# Nanobody variants against an Ada DNA repair metal-binding domain-containing protein

Target sequence: MLIRHIACVDAEIRSKIRTSEICFAGNRKLKIYGKLSCRSGKRMLRQNRVFFASEQQALLGGYRPCGHCMRAEFVKWKNTEMR

Starting nanobody, numbered sequentially along the chain: QLQLVESGGGLVQAGGSLRLSCTASGRAAFMGWFRQGPGKEREFVARILSGYGLTYYADSVKGRFTISRDNAKNTLYLQMNSLKSEDTAVYYCAATERRKDPSEGGYDSWGKGTRVTVSS

Here is the predicted structure of the unmutated complex.
């Protein structure tokens, strides 16, 4: 299930990260997802930020891996979806 | 825009099975099935992310329906088991070439539909 950052207070987000209900973040405008620690994600506007429990959830939502913080996954994605 | 042609619809008794096919004119990132029952709005049934083979189902069909794809033939399938009268609908194949919103609004190619009638 996609969780929009603007739909949650920060304490909810921290709790879901602690419980592994959130493992990835994404930009709903760019359709890119990445690790929660990604530097590029820190500059993202809150209204564009979404969260995912898994890569599968992000991929099924049409998001691609970040080429910076998830380079191996991005290469796999490119070879799988762009061939 | 892809051309999508559904087939395999028909009349089947409740509890029975039916396999729908959808032949596409080219490759698409997401393909899926939607249906519209009598007097109802079109609803999502299942989708597949073609390259990865990842699938997602509506709760109403989980465990009964299986979406699959033959990438070599550009053909999407829907295996429908344990059919109920509530499954009576026109079934539509849908696809998008681009990896954008895979919701109904994000699919830019649609078939004409194939009718499935489940009799008691």
């Amino acid at each position: 299930m996609l969780i929009r950052h603007i739909a949650c207070v920060d304490a909810e987000i921290r709790s879901k990260i602690r419980t592994s209900e959130i493992c990835f973040a994404g930009n709903r405008k760019l359709k890119i997802y990445g690790k929660l620690s990604c530097r590029s994600g820190k500059r993202m506007l809150r209204q564009n930020r979404v969260f995912f429990a898994s890569e599968q959830q992000a991929l099924l939502g049409g998001y691609r891996p970040c080429g910076h913080c998830m380079r191996a996954e991005f290469v796999k994605w490119k070879n799988t979806e762009m061939r | 825009q892809l051309q999508l042609v559904e087939s395999g619809g028909g009349l089947v008794q409740a509890g029975g099975s039916l396999r729908l096919s959808c032949t596409a004119s080219g490759r698409a990132a997401f393909m899926g099935w939607f249906r519209q029952g009598p007097g109802k709005e079109r609803e999502f049934v299942a989708r597949i992310l073609s390259g990865y083979g990842l699938t997602y189902y509506a709760d109403s069909v989980k465990g009964r329906f299986t979406i699959s794809r033959d990438n070599a033939k550009n053909t999407l399938y829907l295996q429908m088991n344990s059919l109920k009268s509530e499954d009576t609908a026109v079934y539509y194949c849908a696809a998008t070439e681009r990896r954008k919103d895979p919701s109904e609004g994000g699919y830019d190619s649609w078939g004409k539909g194939t009718r499935v009638t489940v009799s008691s």

All structures and binding outcomes here are computed predictions, not measurements.

## Position 52 and the 97–102 loop

The first mutant carries Y52L. The binder's Tyr52 rests against target Leu59, Trp77, Thr80 and Glu81, and its backbone hydrogen-bonds to Glu81. The bottom line on Y52L is that predicted binding is about the same, so the starting design stays. Leu52 keeps the backbone bond and most of these neighbours, trading target Trp77 for Lys76. A branched hydrophobic side chain can apparently stand in for the ring.

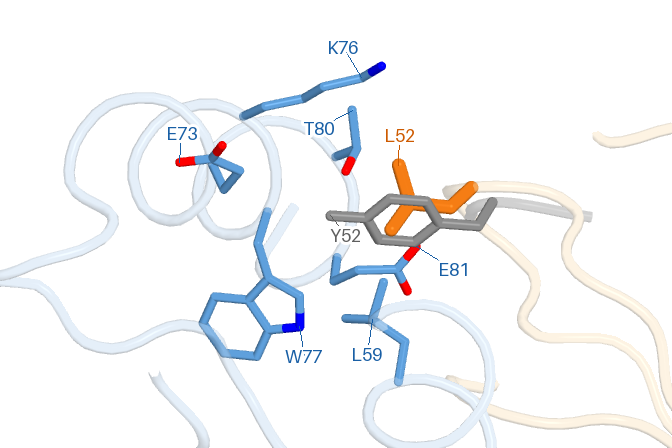
Y52L, with the old side chain gray, the new one orange, and target Leu59, Lys76, Trp77, Thr80 and Glu81 blue. Throughout, dashed lines are the polar contacts of just the one model drawn; the text counts only contacts that most of the models share.

Y52S replaces the same ring, lying against target Leu59 and Trp77, with a small polar side chain. This mutant is predicted to fall far short of the starting design. It has no reliable placement on the target, so its contacts cannot be read. Serine is probably too short to cover the surface that tyrosine and leucine both reach.

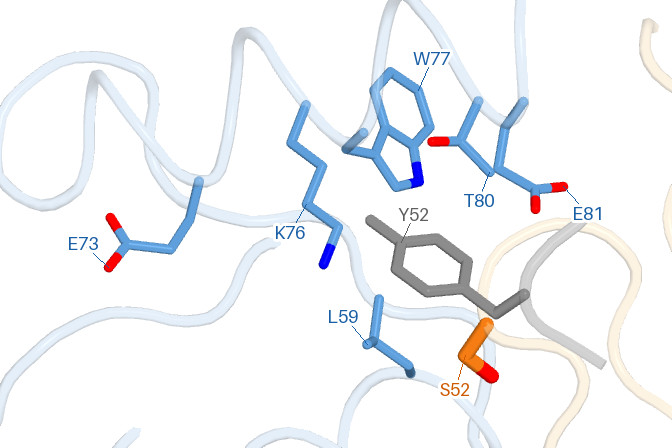
Y52S laid onto the earlier design's pose, near target Leu59, Trp77, Thr80 and Glu81.

K100N changes a binder lysine that only grazes target Lys31, Gly61 and Gly62. When you put it into the binder, predicted affinity rises, making this the best design so far. Asn100 just brushes target Lys31, while binder Tyr52 gains a hydrogen bond to the backbone of target Trp77. Removing a positive charge beside Lys31 may relieve repulsion.

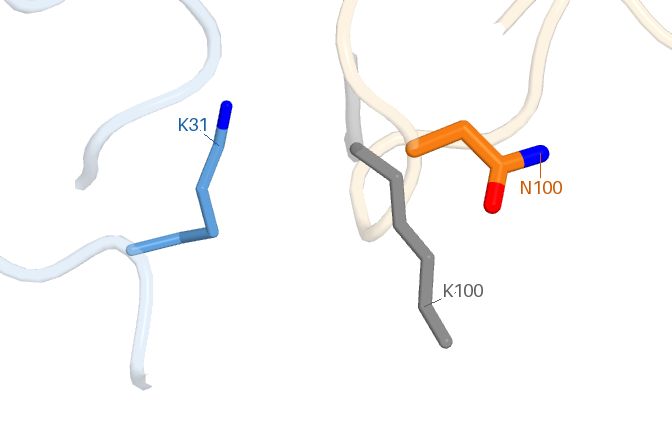
K100N beside target Lys31.

With Asn100 carried forward, Y52F removes the hydroxyl from Tyr52, which now bonds to the target's Trp77 backbone as well as making its earlier contacts. The upshot is much poorer predicted binding. No dependable pose emerges. Losing that hydrogen bond may matter, but leucine also lacks a hydroxyl and is tolerated in the starting design, so shape or the changed background probably counts too.

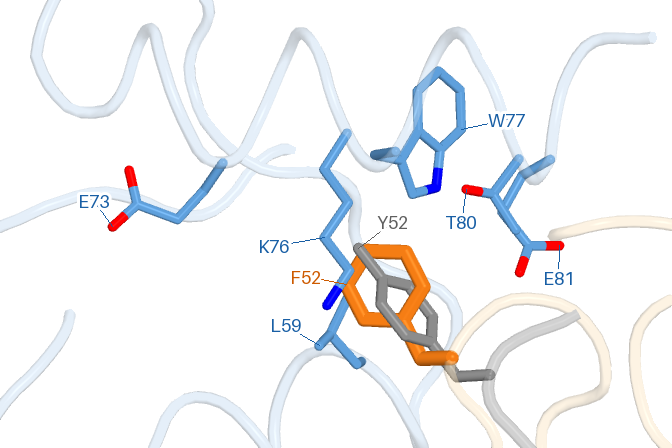
Y52F among target Leu59, Trp77, Thr80 and Glu81.

Y52W puts a larger, double ring where tyrosine meets target Leu59, Trp77, Thr80 and Glu81. In the prediction, it badly underperforms the best design so far. Its position on the target is uncertain. Taken together, the substitutions here suggest that the site depends on a particular fit, which aromatic character alone does not supply.

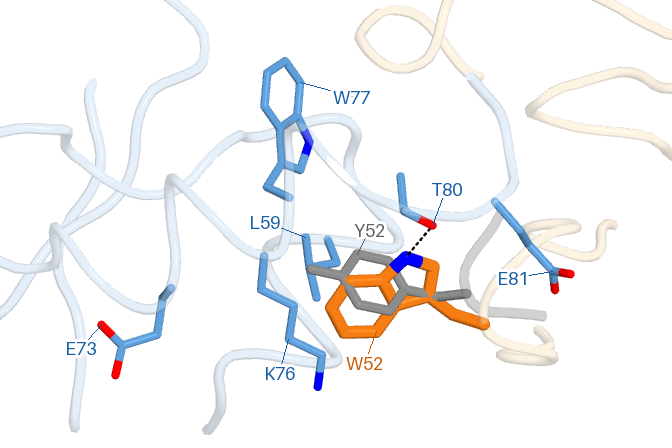
Y52W among target Leu59, Trp77, Thr80 and Glu81.

R98E reverses the charge of binder Arg98, which has no lasting contact with the target. With this substitution, modelled affinity falls steeply. The binder finds no convincing pose, and direct contacts do not explain why. The new glutamate might repel target Glu81 or disturb the shape of its own loop.

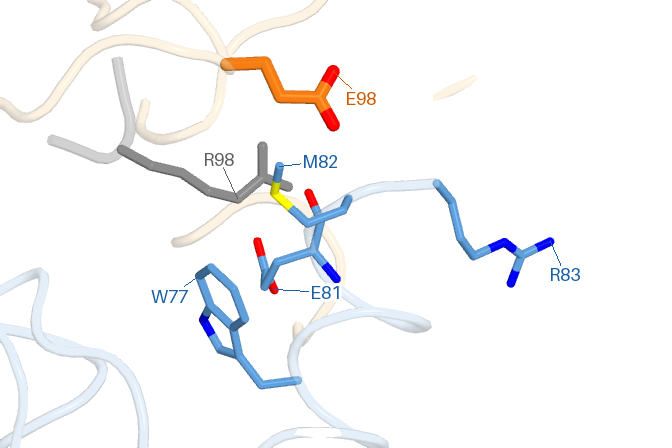
R98E laid onto the earlier design's pose, with target Trp77, Glu81, Met82 and Arg83.

## The residues flanking Tyr52

T55Y places an aromatic ring at binder Thr55, which lightly touches target Leu60. The result is far weaker predicted binding. No trustworthy complex is available to inspect. Position 55 lies between binder Leu54 and Tyr56, both in contact with target Leu60, so replacing a compact, strand-favoring threonine may unsettle those neighbours.

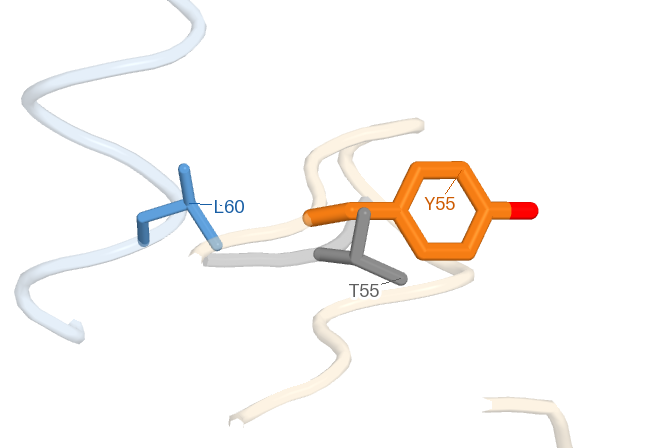
T55Y laid onto the earlier design's pose, near target Leu60.

G51A adds a methyl group to binder Gly51, whose backbone hydrogen-bonds to target Glu81. The mutant is predicted to perform like the best design so far, and is not carried forward. Ala51 only skims target Thr80 and Glu81. Binder Tyr52 loses its hydrogen bonds to the target, and binder Leu49 loses contact with Glu81. In exchange, binder Ala29 meets target Met82, and binder Arg99 bonds to the backbone of target Trp77. These gains and losses seem to cancel, suggesting that the target's tail can be held in more than one way.

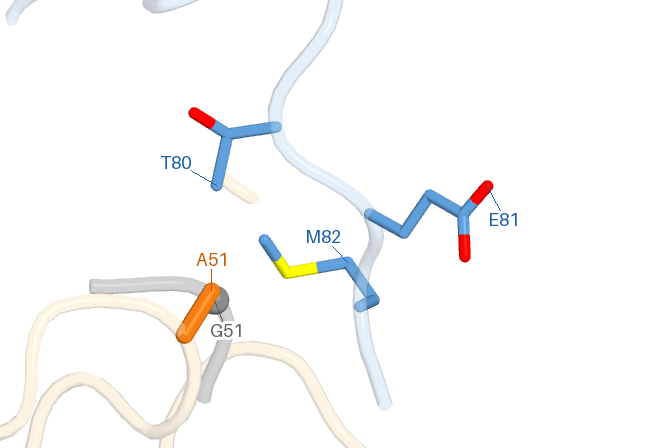
G51A beside target Thr80, Glu81 and Met82.

L54W enlarges binder Leu54, which nestles against Gln56, Leu59 and Leu60 on a target helix. When you put tryptophan here, expected affinity drops sharply. The mutant has no well-defined bound position. Leucine probably fits the helix surface closely, leaving too little room for a rigid indole ring.

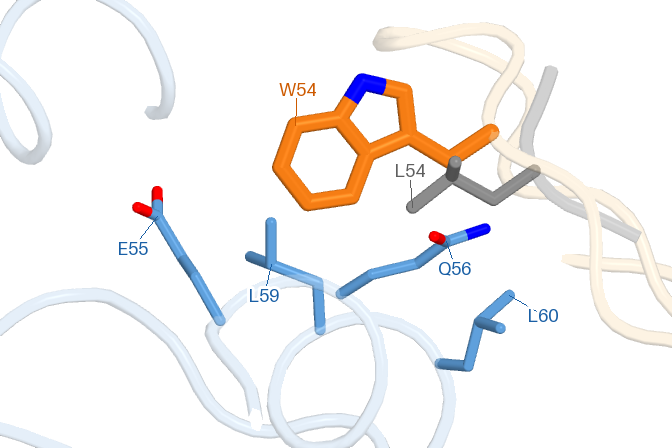
L54W against target Glu55, Gln56, Leu59 and Leu60.

## Near the target's tail

E97R swaps a negative charge for a positive one at binder Glu97, which makes no consistent target contact. The bottom line is improved predicted binding, and the best design so far now carries K100N and E97R. Arg97 lies against target Met82, although binder Tyr52 loses its bond to the backbone of target Trp77. Arginine's long hydrocarbon stem may offer methionine a useful surface, and no new salt bridge points to a need for the charge.

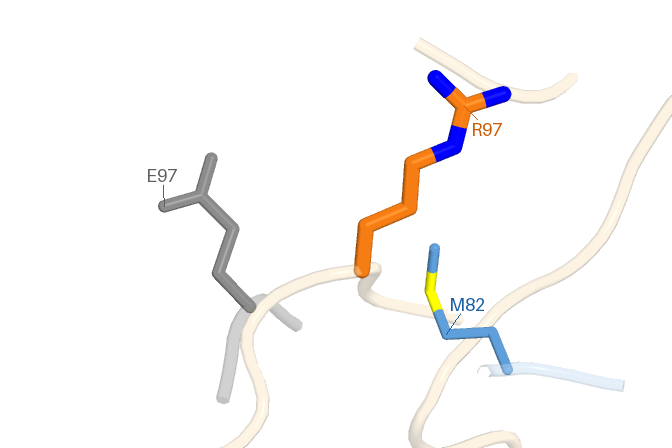
E97R beside target Met82.

## Around target Leu60, Gly61 and Gly62

R47I puts a branched hydrophobic residue at binder Arg47, which hydrogen-bonds to the backbone of target Leu60. This binder is predicted to trail the best design so far by a wide margin. It cannot be placed with confidence. Isoleucine's side chain cannot donate a hydrogen bond, so an anchor at the end of the target helix is probably lost.

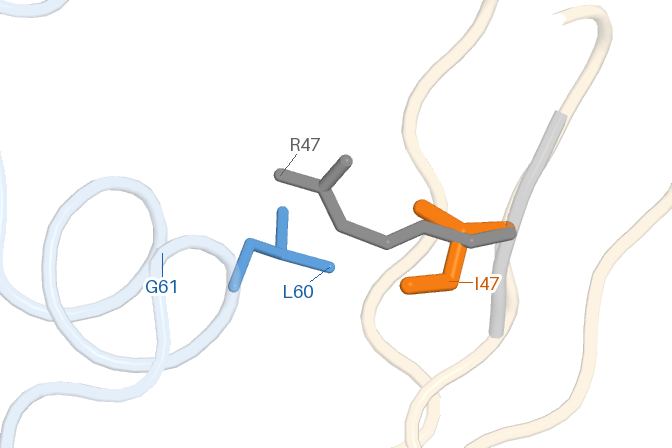
R47I laid onto the earlier design's pose, near target Leu60 and Gly61.

R47A trims that same arginine, the partner of target Leu60, to a methyl group. With alanine in place, computed affinity falls a long way. Again no credible pose appears. Because small and bulky replacements both fare poorly, loss of arginine's reach and hydrogen bonding is a likelier cause than crowding.

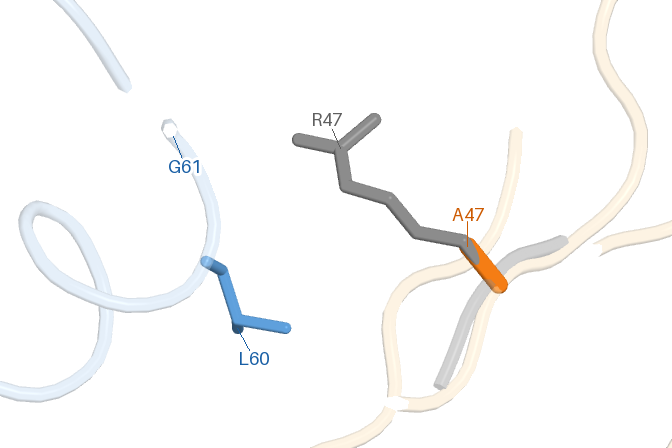
R47A laid onto the earlier design's pose, near target Leu60 and Gly61.

The next mutant combines F30R and Y56R. Binder Phe30 sits against target Leu60 and Gly62, and binder Tyr56 also covers Leu60. The net result is much poorer predicted binding. The complex has no settled arrangement. Charged groups are plausibly poor substitutes for rings around a leucine, but the loss cannot be assigned to either substitution alone.

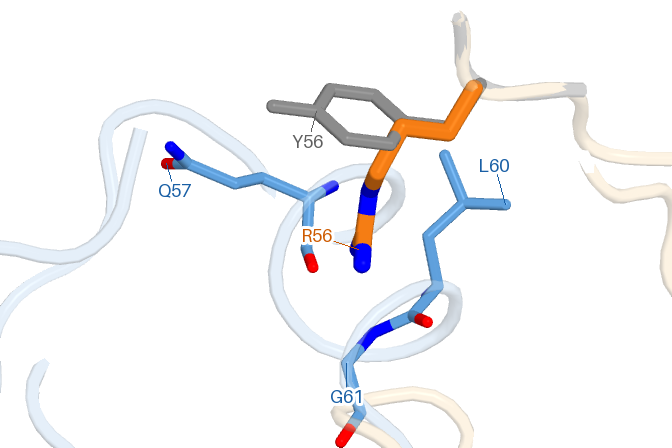
Y56R laid onto the earlier design's pose, near target Gln57, Leu60 and Gly61.

## Across the binder's loops

G51A returns, paired with P102I. In the best design so far, binder Gly51 grazes target Thr80, Glu81 and Arg83, while binder Pro102 rests on target Gly61 and Gly62. The pair is predicted to underperform that design. Ala51 brushes only Thr80 and Ile102 keeps only Gly61, though binder Arg99 gains a salt bridge to target Glu81. Proline's compact, rigid ring may suit the glycine surface better. The earlier neutral result for G51A fits that reading, but it comes from a different background, and P102I is not tested alone.

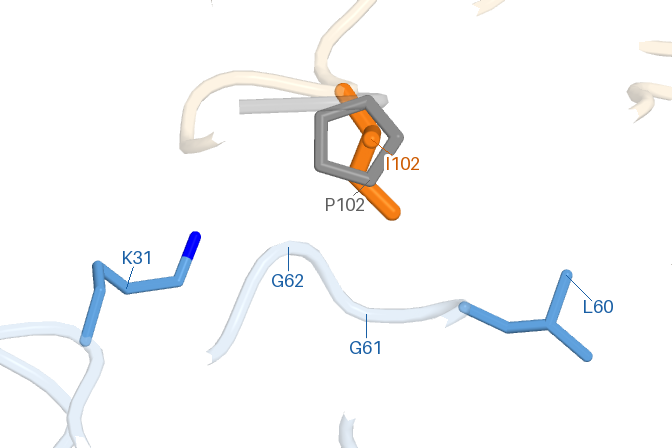
P102I near target Lys31, Leu60, Gly61 and Gly62.

R47Y and N100W introduce aromatic rings together. Binder Arg47 bonds to the backbone of target Leu60, and binder Asn100 by now lies against target Lys31 and hydrogen-bonds to it through its own backbone. When you make both substitutions, predicted affinity plunges. No reliable contacts can be read. The other replacements of Arg47 suggest that losing it could be enough, which leaves the effect of Trp100 unknown.

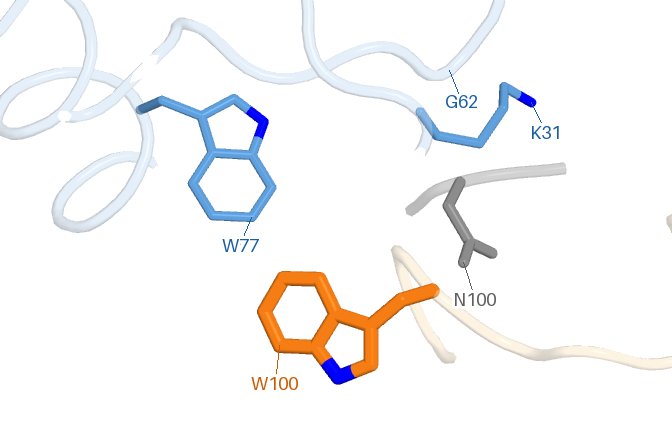
N100W laid onto the earlier design's pose, near target Lys31, Gly62 and Trp77.

S50V comes with R97E, which restores the starting glutamate. Binder Ser50 has no persistent target contact, while binder Arg97 leans on target Met82. The bottom line on this pair is better predicted binding, and both are kept. Val50 makes no persistent contact either, and Glu97 now touches Met82, so that contact does not require arginine. The contacts do not explain the gain. Valine may steady the segment that carries binder Leu49 and Tyr52.

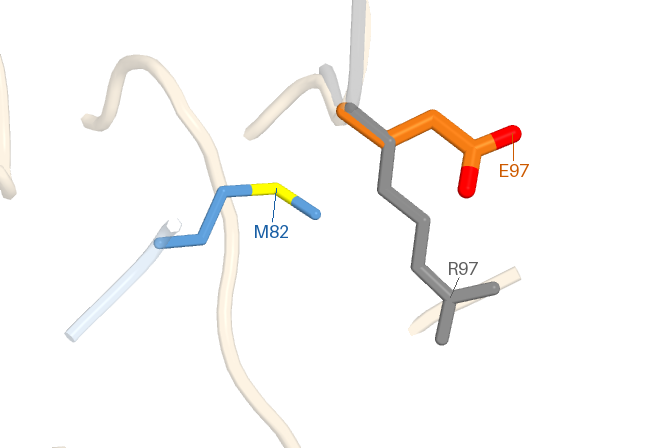
R97E beside target Met82.

## The whole interface

The best design overall is this last mutant: QLQLVESGGGLVQAGGSLRLSCTASGRAAFMGWFRQGPGKEREFVARILVGYGLTYYADSVKGRFTISRDNAKNTLYLQMNSLKSEDTAVYYCAATERRNDPSEGGYDSWGKGTRVTVSS

It differs from the start only by S50V and K100N. It is predicted to bind far better, with moderate confidence in the modelled interface. Val50 is all that separates it from the lower-ranked K100N mutant, which suggests that valine helps. Whether glutamate or arginine at position 97 is better alongside Val50 remains untested.

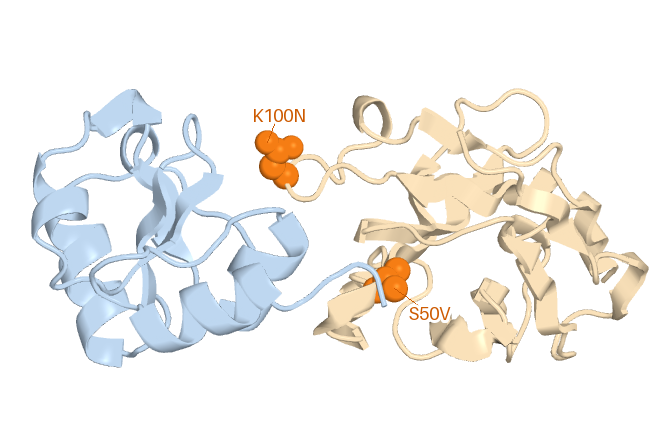
The final complex, with the target pale blue, the binder pale orange, and the S50V and K100N side chains as orange spheres.

The predictions favor a binder that covers target Leu59 and Leu60 with well-fitted hydrophobic side chains: Phe30, Leu49, Tyr52, Leu54 and Tyr56. Binder Arg47 adds a long hydrogen-bond donor that reaches the Leu60 backbone. Binder Tyr52 also extends to target Trp77 and Thr80, and leucine, tried only in the starting design, is its one tolerated replacement.

Around this core, they favor a neutral Asn100 beside target Lys31, a compact Pro102 against target Gly61, and Val50 in a probable supporting role. Binder Arg99 holds target Trp77, binder Ala29 and Glu97 meet target Met82, and binder Arg27 engages target Arg83, although contacts with the tail shift between variants.

They argue against replacing the binder's Arg47, putting serine, phenylalanine or tryptophan at 52, placing bulky rings at 54 or 55, or changing Phe30 and Tyr56 together to arginine. They also disfavor glutamate at 98, even though the arginine it replaces has no lasting contact with the target.